# Shaping a minibinder for Spt4

The target is transcription elongation factor Spt4 from Schizosaccharomyces pombe.

Target sequence: MDKLNRTRSRACLICGIVLPHSVFANKGCPNDGVDDVETFTSPVFEGIMAMMSPTESWVARWQRIDTFTPGIYATRVQGVLNEDVVESLRRRGINYRPRNGTSWD

Starting binder sequence: GPHGPPVDPKALAEKRRRMLADFRALVPDIPVRSVRVLSNPKDADEFLLVIKPVDDKHDNRIIATFFRVAKRHGVKKPGVIIPN

Co-folded model of the target and the binder:
Amino acid sequence: MDKLNRTRSRACLICGIVLPHSVFANKGCPNDGVDDVETFTSPVFEGIMAMMSPTESWVARWQRIDTFTPGIYATRVQGVLNEDVVESLRRRGINYRPRNGTSWD
Amino acid sequence: GPHGPPVDPKALAEKRRRMLADFRALVPDIPVRSVRVLSNPKDADEFLLVIKPVDDKHDNRIIATFFRVAKRHGVKKPGVIIPN
Repeated sequence: MDKLNRTRSRACLICGIVLPHSVFANKGCPNDGVDDVETFTSPVFEGIMAMMSPTESWVARWQRIDTFTPGIYATRVQGVLNEDVVESLRRRGINYRPRNGTSWD
Repeated sequence: GPHGPPVDPKALAEKRRRMLADFRALVPDIPVRSVRVLSNPKDADEFLLVIKPVDDKHDNRIIATFFRVAKRHGVKKPGVIIPN
């Protein structure tokens, strides 16, 4: 599990994974493959969930990250995808639900 | 879960207490507003640290330390939650 750097990191609007801007730009999101950083990621996020085994965790299921890779996830990501992008994701089998609310607390 | 029998609640409570004590002993210098360990009554391999540190200077050390504690206790599904 890579080191968290809050000031240089962004959160994916789709899965909530927190990674450096450069990782998104060069490799894309490890969960969903999106690589347009300005469209699919946000620099504004809150809360940290460092999950070793998200696929087998009740908290991960509650936070809707239970299908994703081990990593550091935000509990809240500011921003939403526009409707055209949401529809294109649906055609790829991705049912986007915004992560701009909070469920922790 | 669908493959695990219910675990003894008293054993889970004792393990939560021991893991928390070990965690606090390894990072006594980190100021926190609150800290606790949670367990899953249906999966004895899942333990989570939920912690609210005073500042954000220690996140990586908190995560690494709890994963080390989890390994010591044979916990296979550890996680760390730092809300807000």

Every structure and every effect described here comes from computation, and none has been measured.

## Around the target's W58 and along the binder's second helix

Is the E46H mutant predicted to bind the target more or less avidly than the starting design?

Prediction: Less avidly. E46, on the binder's second strand, rests against the target's S57 and hydrogen-bonds to it and to the backbone of W58. Histidine keeps these interactions and also leans on W58, so the local contacts do not explain the drop. The starting design remains the running best.

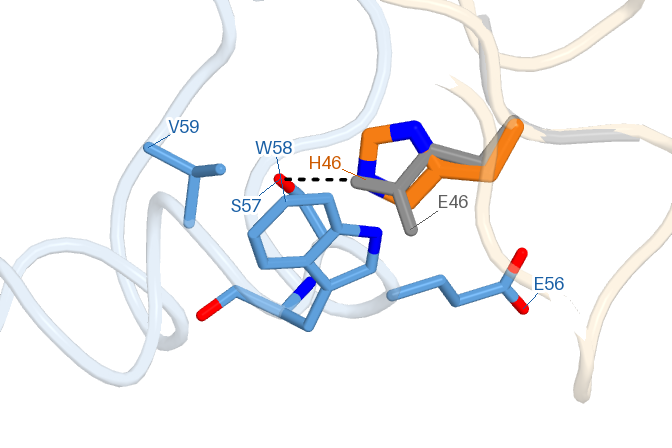
E46H beside the target's E56, S57, W58 and V59, with the old side chain in gray, the new one in orange and target residues in blue. In every panel, a dashed line is a polar contact in that particular model; the discussion ignores those that don't recur across predictions.

Is A64D expected to improve, impair or maintain binding?

Prediction: It likely improves binding slightly. Position 64 lies in the binder's second helix, where neither alanine nor aspartate keeps up any contact with the target, leaving the gain unexplained. A64D is carried forward.

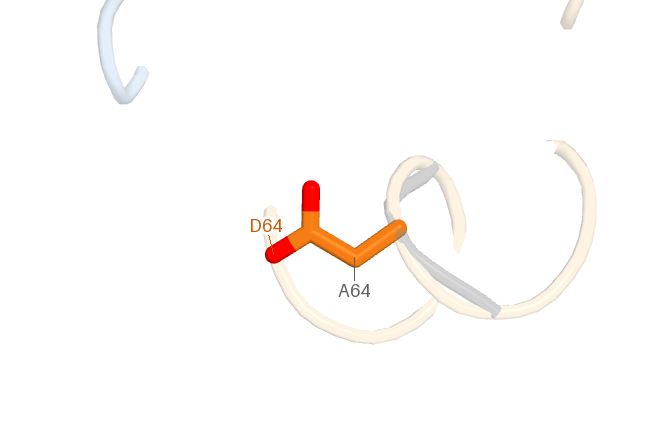
A64D, with no target residue near enough to be drawn.

Does N40A leave predicted binding better or worse than that of the running best?

Prediction: Slightly better. N40, in a binder loop, lies against the target's W58, while the shorter alanine has no lasting contact in this mutant. A polar amide may be a mediocre neighbour for the indole ring, so that little is sacrificed by removing it. N40A joins the running best.

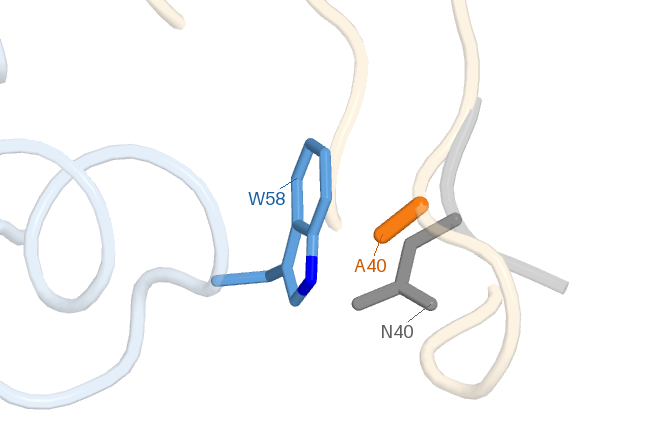
N40A next to the target's W58.

## The paired strand and the target's N-terminal segment

Would P78L help or hurt the modelled interaction with the target?

Prediction: Neither, really. P78, on the binder's third strand, sits against the target's M52, and their backbones share a hydrogen bond. Leucine does both jobs too, which may be why the exchange is tolerated. The binder's F67 and K77 lose touch with the target's A50 and S53, respectively, at no evident cost. Proline stays.

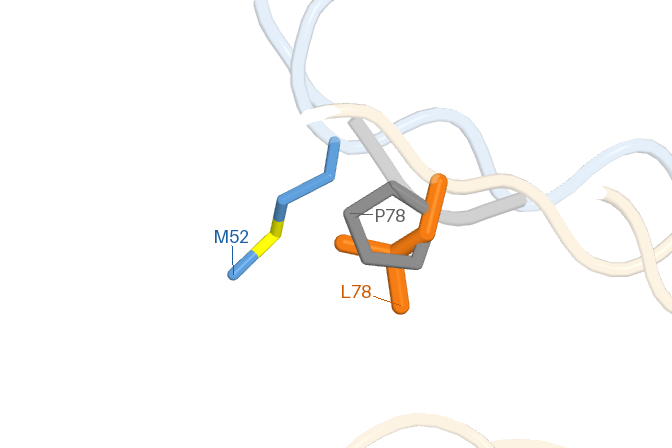
P78L alongside the target's M52.

Does computed binding rise after E46L+N60Y+P78Y?

Prediction: No, it falls steeply. In the running best, E46 hydrogen-bonds to the target's S57 and W58, and P78 pairs with the target's M52. N60, in the binder's second helix, nestles against the target's K3 and L4 and hydrogen-bonds to the L4 backbone.

The mutant cannot be placed reliably on the target, so its contacts are unknown. Leucine cannot make side-chain hydrogen bonds, and the tyrosines may crowd the interface, but no single mutation can be blamed. All three are dropped.

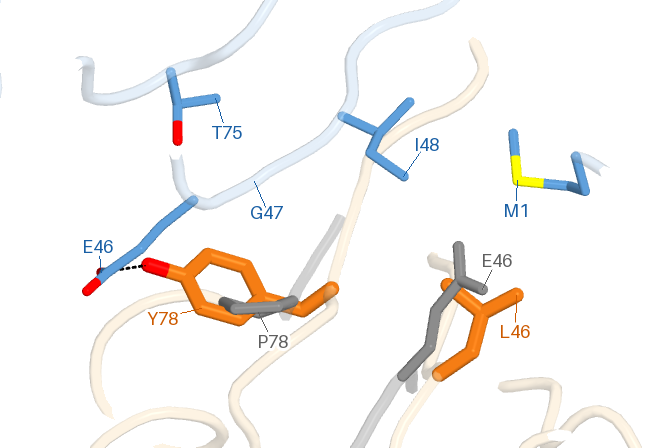
P78Y and E46L, with the old binder superimposed on the new pose and the target's M1, E46, G47, I48 and T75 drawn.

Is D56E predicted to favour binding or disfavour it?

Prediction: Neither, it seems. D56, in a binder loop, touches the target's R6. The longer glutamate keeps that contact and adds a salt bridge. The target's R6 already pairs with the binder's D59, so another acidic partner may have little to offer. D56 is retained.

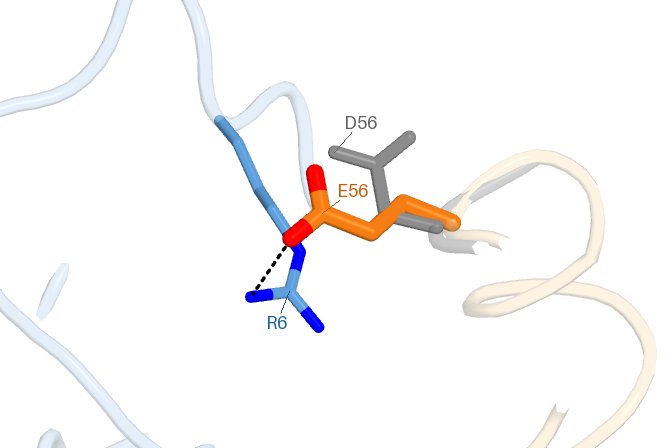
D56E near the target's R6.

Should we expect the N60L mutant to bind more or less avidly than the running best?

Prediction: Far less avidly. Leucine spreads over the target's M1, D2, K3 and L4, and its backbone hydrogen-bonds to that of D2, but the asparagine's bond to the L4 backbone is gone. The binder's D56, D59 and F67 also lose close contact with the target's R6, L4 and M1, respectively.

The likely reading is that the amide holds the target's N-terminal loop in a position that suits these other residues. Leucine is similar in size but has no polar group with which to do so. N60 stays.

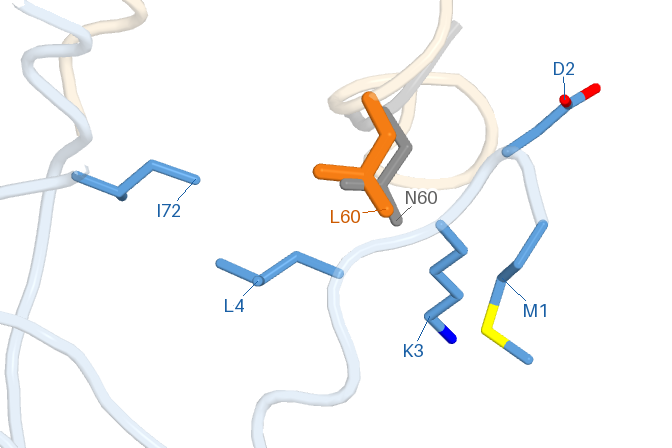
N60L among the target's M1, D2, K3, L4 and I72.

Is P41D+D59V+F67V expected to improve, impair or maintain binding?

Prediction: It likely impairs binding. Binder loop position 41 has no steady partner before or after. In the binder's second helix, D59 touches the target's L4 and forms a salt bridge with R6, whereas V59 only grazes L4. The binder's F67 covers the target's M1, A50 and M52, but V67 scarcely reaches M52.

Losing either the charge pair or the ring's hydrophobic coverage could account for the decline, although this mutant cannot separate the three mutations. None is kept.

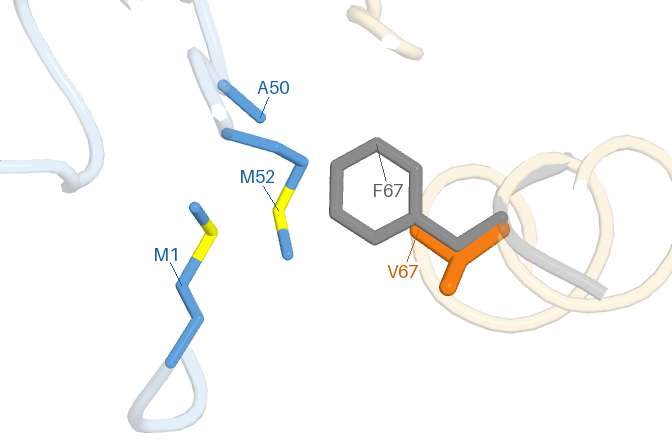
F67V with the target's M1, A50 and M52.

## The binder's sheet facing the target's M51, W58 and V59

Does G79S make predicted binding better or worse than in the running best?

Prediction: Better. G79, on the binder's third strand, brushes the target's A50 and M51, and serine extends this light contact to S57. The binder's A40 and E46 settle against the target's W58, and E46 gains a hydrogen bond to the backbone of V59, although the binder's P78 loses its backbone bond to the target's M52.

Serine generally suits a strand better than flexible glycine does, so it may steady the sheet while filling a small gap. G79S is carried forward.

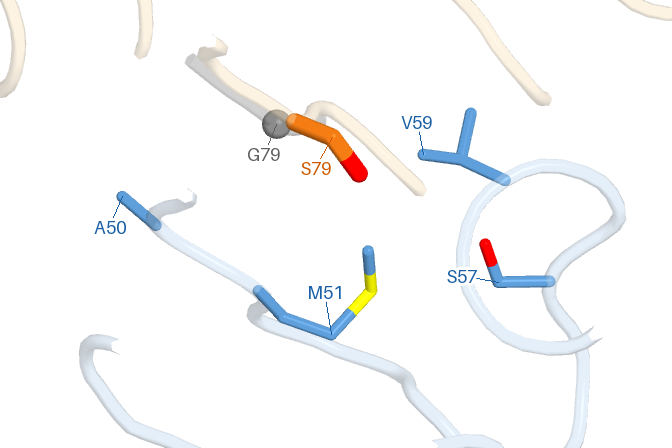
G79S facing the target's A50, M51, S57 and V59.

Would S79L help or hurt the computed interaction?

Prediction: Hurt. Where serine makes only glancing contact, leucine presses on the target's M51 and V59. Elsewhere, the binder's A40, V50 and D56 part from the target's W58, W104 and R6, respectively. Leucine suits these hydrophobic neighbours chemically, but its bulk may nudge the rest of the binder out of position. Serine stays.

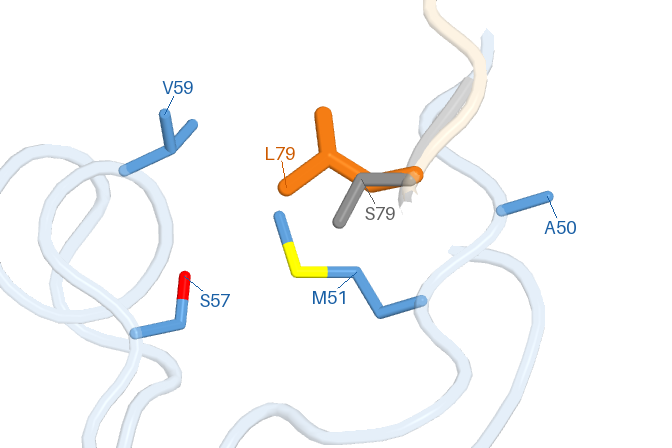
S79L facing the target's A50, M51, S57 and V59.

Does modelled binding rise after E46D+L48W+V54R?

Prediction: Yes, it rises slightly. On the binder's second strand, the shorter D46 retains only the hydrogen bond to the backbone of the target's W58, giving up those to S57 and V59. Beside it, L48 touches only the target's V59, while W48 lies against both W58 and V59. Binder loop position 54 has no steady target contact as valine or as arginine.

The broader aromatic surface is a plausible source of the gain, but this mutant alone cannot establish that. All three mutations enter the running best.

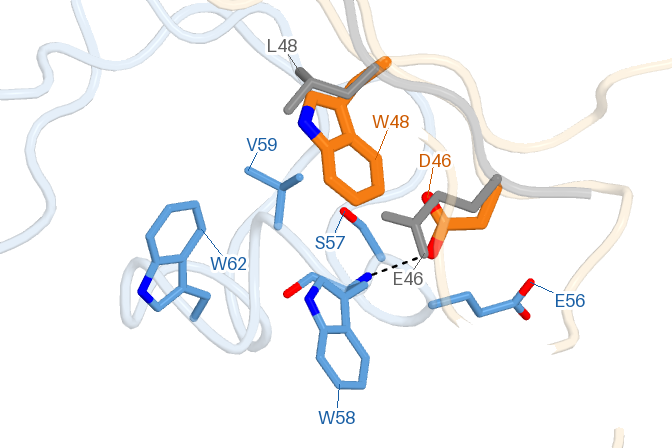
E46D and L48W by the target's E56, S57, W58, V59 and W62.

Is the reversal D46E predicted to favour binding or disfavour it?

Prediction: Neither, it seems. Glutamate again reaches the target's S57 and the backbone of V59, while the binder's A40, K77 and P83 slip away from the target's W58, S53 and W104, respectively. Both acids hydrogen-bond to the W58 backbone, and with W48 present they appear interchangeable. E46D is therefore unlikely to explain the preceding gain. The running best keeps D46.

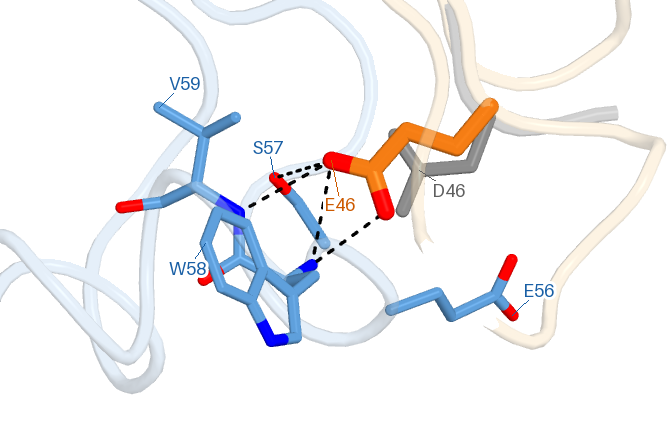
D46E beside the target's E56, S57, W58 and V59.

## The binder loop near the target's R6

Is the D56R mutant expected to bind more or less avidly than the running best?

Prediction: About equally avidly. Aspartate rests against the target's R6, whereas arginine only skims R6 and F45. The binder's D59 loses its salt bridge to R6 but meets the target's I48, and the binder's K52 gains hydrogen bonds to the backbone of the target's W104 and D105. Either these changes offset one another, or charge pairing at R6 matters little. D56 stays.

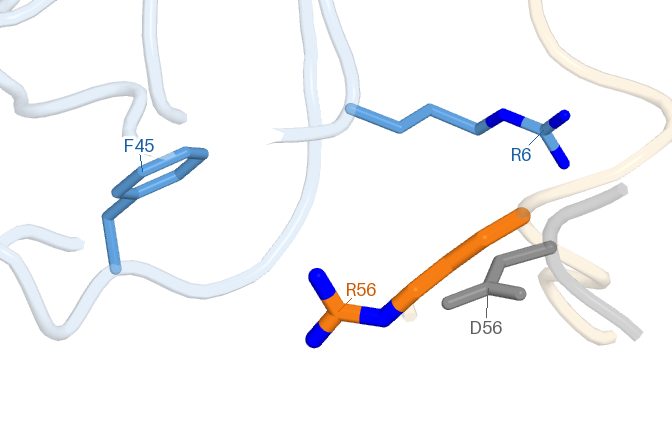
D56R near the target's R6 and F45.

Does the reversal R54V leave predicted binding better or worse?

Prediction: Neither; binding looks about equal. Neither side chain holds a contact with the target, and new contacts from the binder's K52 and D59 to the target's D105 and I48 bring no net benefit. R54 is retained. Since positions 46 and 54 can each be reverted with little effect, L48W is the likeliest source of the slight gain from E46D+L48W+V54R, though it is never tested alone.

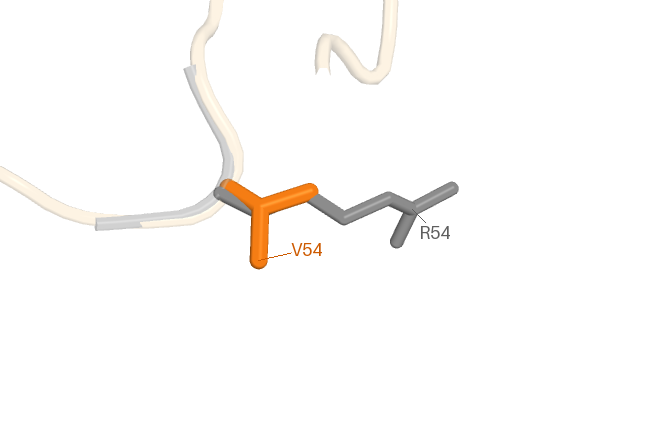
R54V, with no target residue close enough to appear.

## What Spt4 wants from a binder

The best design overall carries N40A+E46D+L48W+V54R+A64D+G79S. It is predicted to bind far better than the starting design, and its interface is modelled with confidence.

Final binder sequence: GPHGPPVDPKALAEKRRRMLADFRALVPDIPVRSVRVLSAPKDADDFWLVIKPRDDKHDNRIIDTFFRVAKRHGVKKPSVIIPN

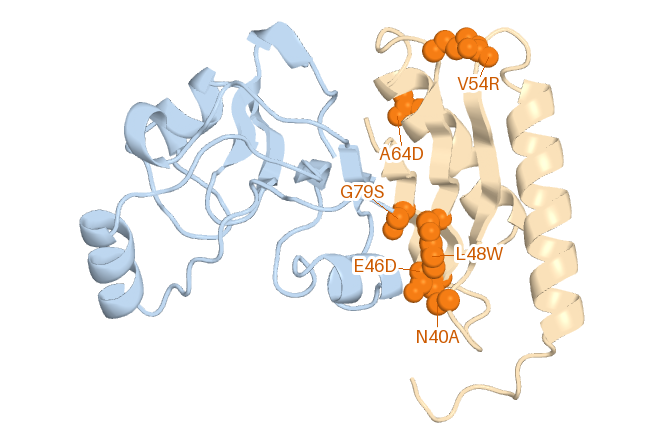
The whole final complex, with the target in pale blue, the binder in pale orange and side chains that differ from the start as orange spheres.

The predictions favour a binder that pairs a strand with the target's own. In the final design, the backbones of P78, V80 and I82 hydrogen-bond to the target's M52, A50 and I48, while the binder's I81 covers the target's M49. Binder position 78 accepts proline or leucine. Position 79 does best with a small side chain, serine outperforming both glycine and leucine.

At the target's N-terminal segment, the clearest preference is for asparagine at binder position 60, hydrogen-bonded to the backbone of the target's L4. The predictions also favour keeping the binder's acidic D59 and aromatic F67, although their separate contributions are unresolved.

Around the target's W58 and V59, they favour an acidic residue at binder position 46, probably a large aromatic one at 48 and, slightly, alanine over asparagine at 40. Aspartate at 64 gives a small, unexplained benefit, while 54 and 56 tolerate the substitutions tried.

The changes to avoid are leucine at 60 or 79, histidine at 46, and the combinations E46L+N60Y+P78Y and P41D+D59V+F67V. Added hydrophobic contact does not by itself raise predicted binding, and it appears to pay only where it fits without displacing the rest of the interface.